# Shaping a nanobody interface against a bacterial pyridoxamine 5'-phosphate oxidase domain

The target was a bacterial pyridoxamine 5'-phosphate oxidase N-terminal domain-containing protein, and the binder was a 116-residue nanobody.

Target sequence: MATLEMILNEAHTAVLATVDEKGRPHLRWMTPALIGGREGAVFAVTSPGFDKTRQLEKHPEVEWLFQTPLLDTVVMARGKINVLDNPSILAEVLESLGPYMHSFWRLQGEARDLVVLETIIEEAVCYWPLKGRKEVVSGW

Starting nanobody: EVQLVESGGGLVQAGGSLGLSCSASGLSVEDNSTGWYRQAPGKQREFVARILPLDFKVYADTVKGRFTISRDNAKNTVYLQMNSLKPEDTAVYYCSSFVFGRGYYWGQGTLVTVSS

Folding the sequences together gives this model.
Amino acid sequence: MATLEMILNEAHTAVLATVDEKGRPHLRWMTPALIGGREGAVFAVTSPGFDKTRQLEKHPEVEWLFQTPLLDTVVMARGKINVLDNPSILAEVLESLGPYMHSFWRLQGEARDLVVLETIIEEAVCYWPLKGRKEVVSGW
Amino acid sequence: EVQLVESGGGLVQAGGSLGLSCSASGLSVEDNSTGWYRQAPGKQREFVARILPLDFKVYADTVKGRFTISRDNAKNTVYLQMNSLKPEDTAVYYCSSFVFGRGYYWGQGTLVTVSS
């Protein structure tokens, strides 16, 4: 958790991998957040189309890739994702984006049909590429 | 020093309307998420509405369509217009503002009573 917090404070985007109904992988950039009091989960806000929501409902197994911009530290975290329609949690996630919330809204235009993606983390691998080190963390 | 002061609470008949104000000092309502929670006796505090920077608004499902949150940046004040009030809306309404890196600030609350 501390390593992930460090990465997110430095780099504000991550890659989310999902699997569609036909078993094919899909990647996208996300702006994830950690929320105090909701430990063990990674949150993001998205305006998913029908296909993206269907993929997550049928195949909730996902993996996140977090990295510092210079690849000093990398975290790969896997778990199960929930799609939440909860206004209070939506507000908390948006607030946690901090200064990046303004940039996010300029690019989004209308903020319709936003949902919260809650990934319950089951296992993570911390990797320091320049040092050739890795550590596996499990048991949240 | 951050201070949030609510006003506008009172007694109103079911079906009526009431407007709440939250006057802020020590923070900017233009730059910070500000909104309302409420707590009825014996119940947990419940999210009502928030207005975020660039006028993004979020409402609880139970108030959507009846309540409107708005902001006046010149007066540094957030408003909650409550229409079509029901007895279930009876609660103490708290203004809350979030400042990134510092956390949540709360007012003392204002009582709204909706009679049958």
């Amino acid at each position: 958790m501390a390593t992930l917090e460090m990465i997110l404070n430095e780099a504000h985007t991550a890659v989310l991998a999902t699997v569609d109904e036909k078993g094919r992988p899909h990647l996208r950039w996300m702006t994830p957040a950690l929320i105090g009091g909701r430990e063990g989960a990674v949150f993001a806000v998205t305006s998913p189309g029908f296909d993206k929501t269907r993929q997550l409902e049928k195949h909730p197994e996902v993996e996140w890739l977090f990295q510092t911009p210079l690849l000093d530290t990398v975290v790969m975290a896997r778990g199960k994702i929930n799609v939440l329609d909860n206004p209070s949690i939506l507000a908390e996630v948006l607030e946690s984006l901090g200064p990046y919330m303004h940039s996010f809204w300029r690019l989004q235009g209308e903020a319709r049909d936003l949902v919260v993606l809650e990934t319950i983390i089951e296992e993570a691998v911390c990797y320091w590429p320049l040092k050739g080190r890795k550590e596996v963390v499990s048991g949240w | 020093e951050v201070q949030l002061v609510e006003s506008g609470g009172g007694l109103v008949q079911a079906g009526g309307s009431l407007g709440l104000s939250c006057s802020a000092s020590g923070l900017s309502v233009e730059d910070n998420s500000t909104g309302w929670y409420r707590q009825a006796p014996g119940k947990q505090r419940e999210f009502v509405a928030r207005i975020l920077p660039l006028d993004f608004k979020v409402y609880a499902d139970t108030v959507k369509g009846r309540f409107t949150i708005s902001r006046d940046n010149a007066k540094n004040t957030v408003y909650l217009q409550m229409n079509s009030l029901k007895p279930e809306d009876t609660a103490v309404y708290y203004c809350s503002s979030f400042v990134f890196g510092r956390g949540y600030y709360w007012g003392q609350g204002t009582l709204v009573t909706v009679s049958s």

A prediction model supplied every structure and binding outcome described here, and none was measured. Numbering is sequential along each chain and follows no antibody scheme.

The site centered on a largely helical stretch of the target, from Pro87 to Trp105, with Leu114 in a nearby loop. Framework residue Phe47 and CDR2 residue Val58 of the starting binder lay against target Pro87. Further CDR2 side chains covered target Leu94, Met101 and Trp105, while CDR3 reached Gly98 and Pro99. The target's acidic Glu95 sat among binder Ser33, Arg50, Phe98 and Tyr104.

Each candidate carried mutations made on the template, meaning the best design so far, and was compared with it. Mutations came in groups, so explanations involving any one of them are inferences.

## Candidate 1

With glycine in place of Ser33, serine in place of Leu52 and arginine in place of Tyr104, the binder underperformed severely in silico. The model could not place it reliably. In the template, Ser33 in CDR1 and Tyr104 in CDR3 had hydrogen-bonded to target Glu95, and Leu52 in CDR2 had rested against target Leu94 and Met101. Arginine can pair with glutamate, but glycine has no side chain to offer, and serine probably left the greasy patch uncovered.

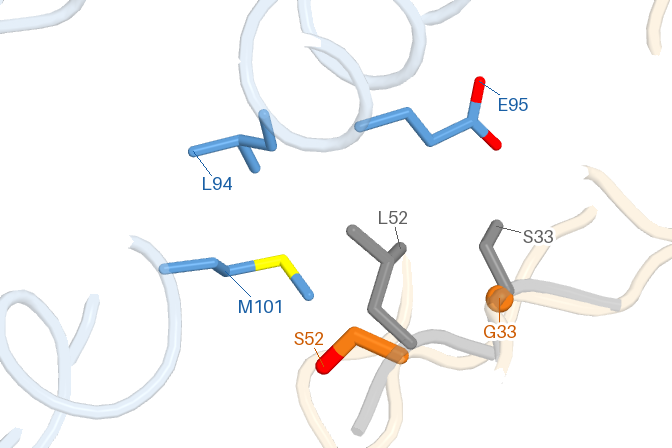
Serine in place of Leu52 and glycine in place of Ser33, overlaid on the template's pose near target Leu94, Glu95 and Met101, with old side chains gray, new ones orange and target residues blue. Throughout, dashed lines are the polar contacts of just the one model drawn; only those that persist from model to model count as bonds in the text.

## Candidate 2

Histidine in place of Phe56, glutamine in place of Phe100 and asparagine in place of Tyr104 were predicted to be highly damaging. No dependable complex emerged. Binder Phe56, in CDR2, had nestled among target Leu94, Trp105, Ala111 and Leu114, while Phe100, in CDR3, had covered target Gly98 and Pro99. Polar replacements plausibly suited both surfaces poorly, and asparagine may have been too short to reach target Glu95.

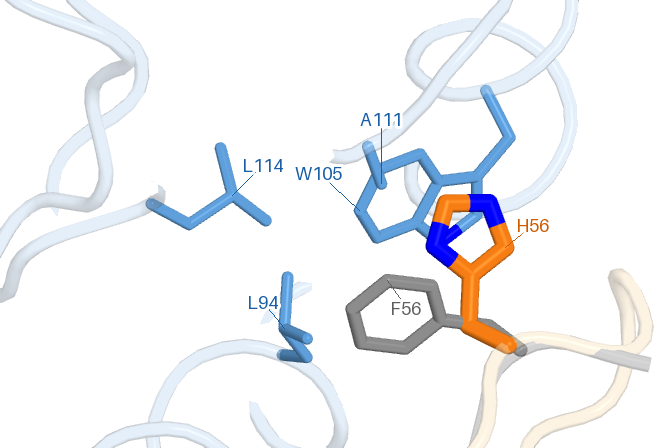
Histidine in place of Phe56, overlaid on the template's pose beside target Leu94, Trp105, Ala111 and Leu114.

## Candidate 3

The calculation strongly disfavored tyrosine in place of Phe56, isoleucine in place of Tyr59 and asparagine in place of Phe100. The binder's position became uncertain. Tyr59, in CDR2, had only grazed target Pro87, so suspicion fell on the other mutations. Tyrosine kept the ring at 56 but brought a hydroxyl to nonpolar surroundings, and asparagine removed the ring over target Gly98 and Pro99.

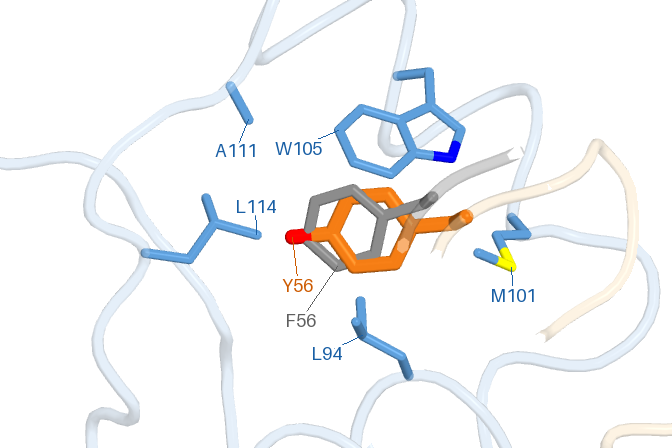
Tyrosine in place of Phe56, shown with target Leu94, Met101, Trp105, Ala111 and Leu114.

## Candidate 4

Tyrosine in place of Leu52, histidine in place of Phe100 and asparagine in place of Tyr104 were expected to hurt binding greatly. The prediction gave no trustworthy arrangement. The first mutation introduced a hydroxyl where leucine had met target Leu94 and Met101, and the second offered target Pro99 a smaller, more polar ring. The third shortened a hydrogen-bond partner of target Glu95. Any of these could have contributed.

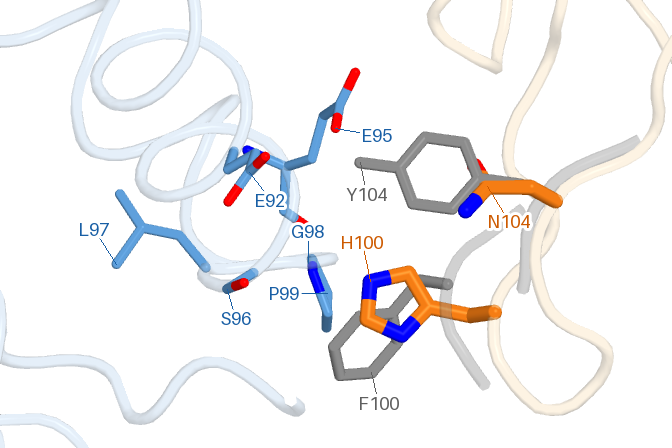
Histidine in place of Phe100 and asparagine in place of Tyr104, overlaid on the template's pose near target Glu95, Gly98 and Pro99.

## Candidate 5

A binder with isoleucine in place of Ser33, proline in place of Phe98 and serine in place of Tyr104 underperformed by a wide margin in silico. It found no convincing placement. All the original residues had touched target Glu95, with Phe98 pressing against it from CDR3. Isoleucine cannot replace serine's hydrogen bond, serine lacks tyrosine's reach, and proline may have distorted the base of the loop.

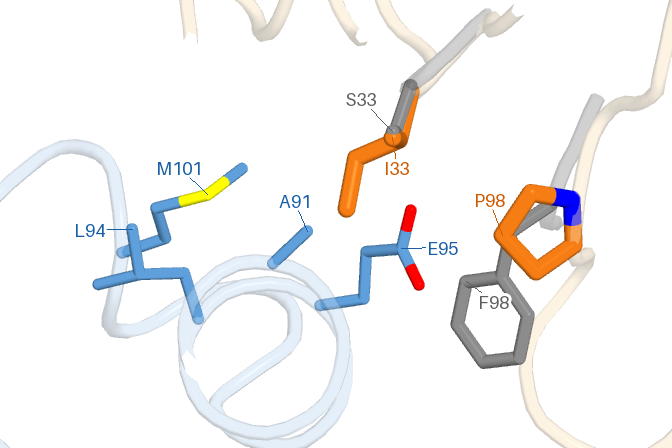
Isoleucine in place of Ser33 and proline in place of Phe98, overlaid on the template's pose near target Ala91, Leu94, Glu95 and Met101.

## Candidate 6

Proline in place of Leu52, valine in place of Pro53 and alanine in place of Leu54 were heavily disfavored by the calculation, which left the binding mode unresolved. This CDR2 segment had spanned target Leu94, Met101, His102 and Trp105. Shifting the proline probably altered the loop's shape, while losing both leucines reduced its hydrophobic surface.

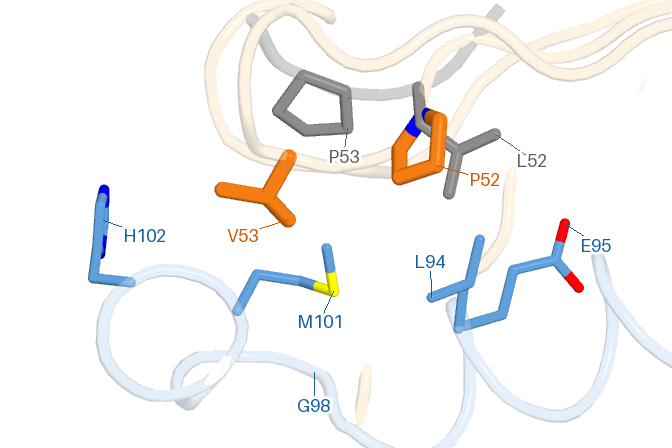
Proline in place of Leu52 and valine in place of Pro53, shown with target Leu94, Glu95, Met101 and His102.

## Candidate 7

Phenylalanine in place of Leu52, glutamate in place of Leu54 and tyrosine in place of Phe100 were predicted to be advantageous. Binder Phe52 retained leucine's contacts with target Leu94 and Met101 and extended to Ala91 and Glu95. Binder Tyr100 still covered target Gly98 and Pro99 but also reached Ser96 and Leu97. Glu54 stayed against target Trp105, although the packing on His102 disappeared.

Elsewhere, binder Phe47 gained target Ala91, and Pro53 lost target Met101. Broader coverage by the rings offered a reasonable explanation, though no mutation could be credited alone. All were carried forward in the new template.

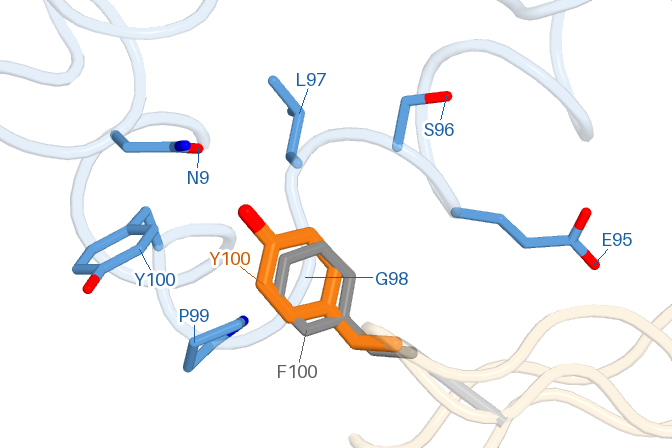
Tyrosine in place of Phe100, shown with target Ser96, Leu97, Gly98 and Pro99.

## Candidate 8

Tyrosine in place of Ser33, glutamine in place of Phe52 and serine in place of Tyr100 were expected to hurt considerably. The model settled on no credible complex. The binder had given up its ring over target Ala91, Leu94 and Met101, along with the one spanning target Ser96 to Pro99. A bulky tyrosine may also have crowded target Glu95, where a small serine had fitted.

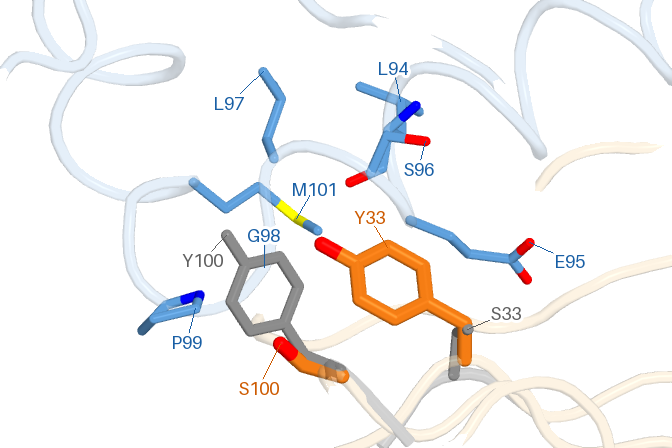
Serine in place of Tyr100 and tyrosine in place of Ser33, overlaid on the template's pose near target Glu95, Ser96, Gly98 and Pro99.

## Candidate 9

Valine in place of Thr34, glycine in place of Arg102 and arginine in place of Tyr104 were predicted to be tolerated, with essentially no net change. Binder positions 34 in CDR1 and 102 in CDR3 made no persistent target contact before or after. Arg104 replaced tyrosine's hydrogen bond to target Glu95 with a salt bridge, while binder Ser33 lost its hold on that glutamate. The gain and loss may have balanced, and the template was retained.

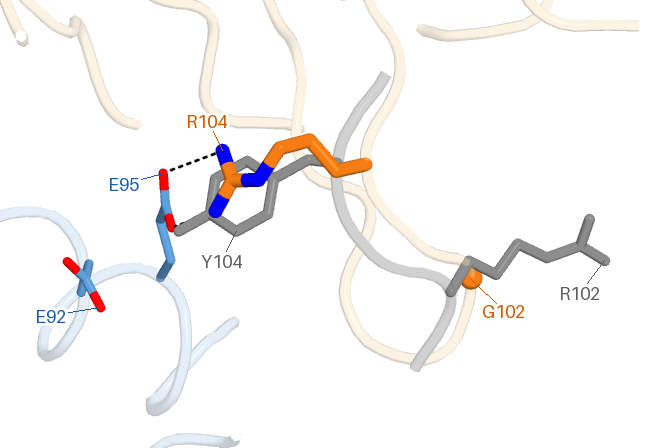
Arginine in place of Tyr104 and glycine in place of Arg102, shown with target Glu92 and Glu95.

## Candidate 10

The calculation sharply disfavored phenylalanine in place of Arg50, alanine in place of Phe98 and leucine in place of Tyr104. No reliable docking geometry remained. Binder Arg50, in CDR2, had formed a salt bridge with target Glu95, and Tyr104 had hydrogen-bonded to it. Their nonpolar replacements could do neither, which likely left the charge poorly satisfied, while alanine removed the ring that had lain against it.

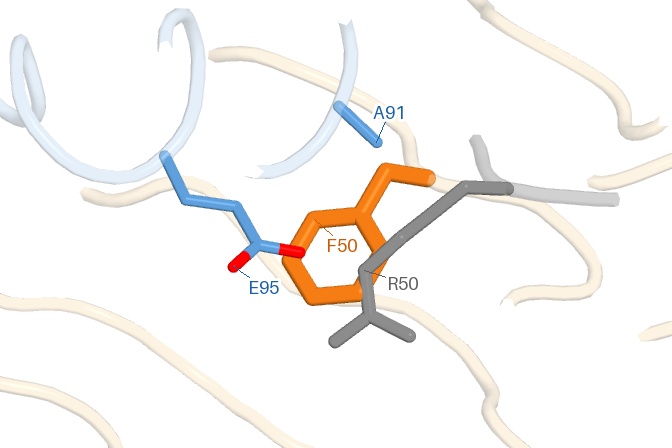
Phenylalanine in place of Arg50, shown with target Ala91 and Glu95.

## Candidate 11

Glycine in place of Ser33, glycine in place of Arg50 and isoleucine in place of Phe52 were predicted to be very damaging. The binder could not be located with confidence. The glycines removed a hydrogen-bond donor and a positive charge beside target Glu95, and may have loosened the backbone. Isoleucine remained hydrophobic, but its branched shape may have fitted target Ala91 and Leu94 less well than a flat ring.

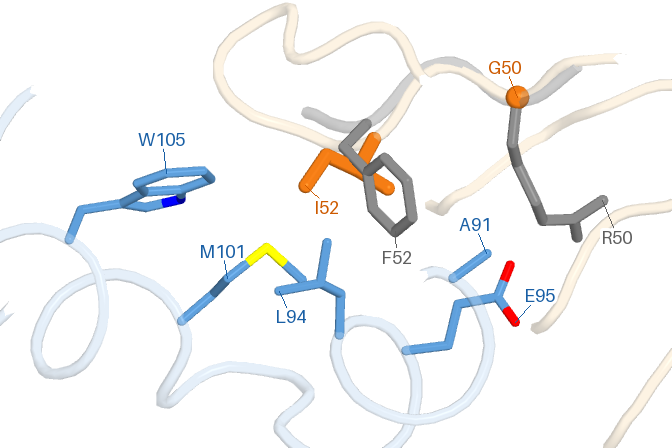
Isoleucine in place of Phe52 and glycine in place of Arg50, overlaid on the template's pose near target Ala91, Leu94, Glu95 and Met101.

## Candidate 12

With leucine in place of Glu54, tryptophan in place of Tyr100 and arginine in place of Tyr104, the binder underperformed in silico. Leu54 only brushed target Trp105, against which glutamate had packed. Binder Trp100 kept target Gly98 and Pro99 and hydrogen-bonded to the backbone of Ser96, but lost tyrosine's packing on Ser96 and Leu97.

Arg104 again formed a salt bridge with target Glu95 as the Ser33 contact vanished. Because that exchange had accompanied a neutral result in candidate 9, positions 54 and 100 were the likelier sources of the decline.

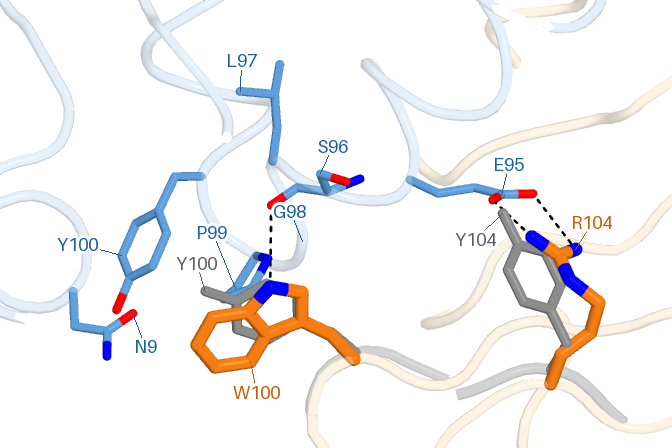
Tryptophan in place of Tyr100 and arginine in place of Tyr104, shown with target Glu95, Ser96, Leu97, Gly98 and Pro99.

## Candidate 13

Histidine in place of Arg50, arginine in place of Phe52 and asparagine in place of Tyr100 were expected to hurt badly, and yielded no well-defined complex. Histidine, shorter and usually neutral, was unlikely to sustain the salt bridge to target Glu95. Arginine put a charge beside hydrophobic target Leu94 and Met101, and asparagine offered little cover for target Ser96 to Pro99.

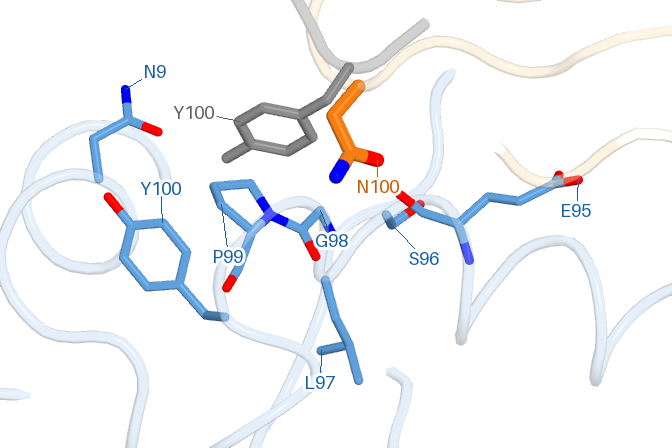
Asparagine in place of Tyr100, overlaid on the template's pose near target Ser96, Leu97, Gly98 and Pro99.

## Candidate 14

Given threonine in place of Arg50, isoleucine in place of Lys57 and arginine in place of Tyr104, the binder outperformed the template in silico. Thr50 scarcely reached target Glu95, and the salt bridge now came from Arg104, where tyrosine had supplied a hydrogen bond. Binder Ser33 again lost contact, while framework Asp61 came to rest against target Pro87. Position 57, in CDR2, had no lasting target contact in either form.

Arg104 had brought no gain in candidates that kept Arg50, so one well-placed arginine may have suited Glu95 better than a pair. The contacts could not reveal whether Ile57 contributed. This candidate became the template, with all its mutations kept.

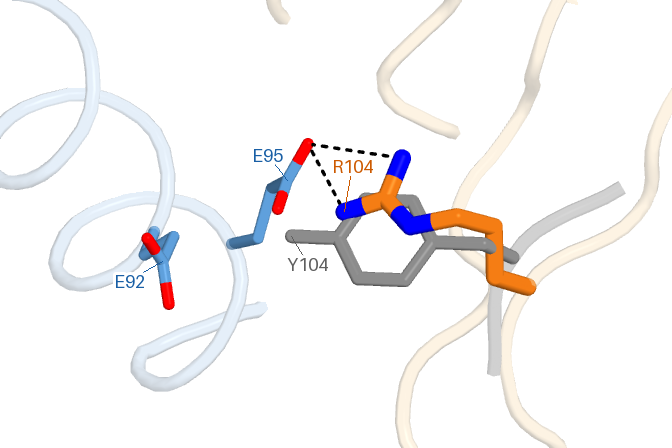
Arginine in place of Tyr104, shown with target Glu92 and Glu95.

## Candidate 15

Tryptophan in place of Phe52, isoleucine in place of Phe56 and aspartate in place of Tyr100 were strongly disfavored by the calculation. The binder's orientation became indeterminate. Tryptophan may have been too large against target Ala91, Leu94 and Glu95, and isoleucine too small to span target Leu94, Trp105 and Leu114. Aspartate put a short, charged group where a ring had covered the target from Ser96 to the target's own Tyr100.

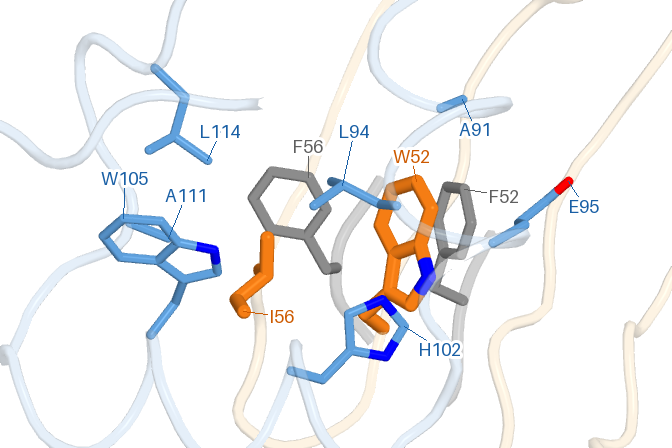
Tryptophan in place of Phe52 and isoleucine in place of Phe56, shown with target Ala91, Leu94, Glu95, Trp105 and Leu114.

## The resulting design

Candidate 14 was the best design overall and far outperformed the starting nanobody in silico, although confidence in its modelled interface was only moderate. It differed from the start by Thr50, Phe52, Glu54, Ile57, Tyr100 and Arg104.

Final nanobody: EVQLVESGGGLVQAGGSLGLSCSASGLSVEDNSTGWYRQAPGKQREFVATIFPEDFIVYADTVKGRFTISRDNAKNTVYLQMNSLKPEDTAVYYCSSFVYGRGRYWGQGTLVTVSS

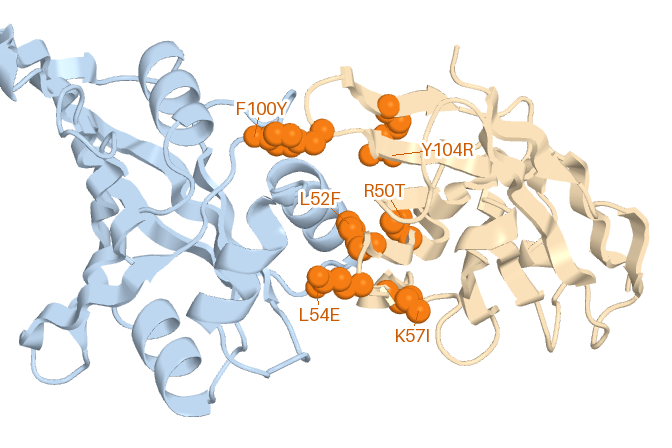
The whole final complex, with the target pale blue, the binder pale orange and side chains that differ from the start as orange spheres.

## What the target asks of a binder

The predictions favored aromatic cover for the target's nonpolar surfaces. Binder Phe52 lay over target Ala91 and Leu94, Phe56 sat among target Leu94, Trp105 and Leu114, and binder Tyr100 followed the target from Ser96 to Tyr100. At one end of the site, binder Phe47, Val58 and Asp61 gathered around target Pro87. Toward the other, binder Glu54 hydrogen-bonded to target His102 in the final model.

Target Glu95 appeared to want a positively charged partner. The favored arrangement supplied it from binder Arg104, with Phe98 alongside and a small threonine at 50.

The calculations argued against small, strongly polar or charged side chains at binder positions 52, 56 and 100, against proline at 52 or 98, and against stripping Glu95 of its polar partners. Extra bulk was no assurance either, since candidates with tryptophan at 52 or 100, or tyrosine at 52 or 56, all fell behind. Although each of these changes was tested only alongside others, the predictions overall favored closely fitted rings around a single salt bridge.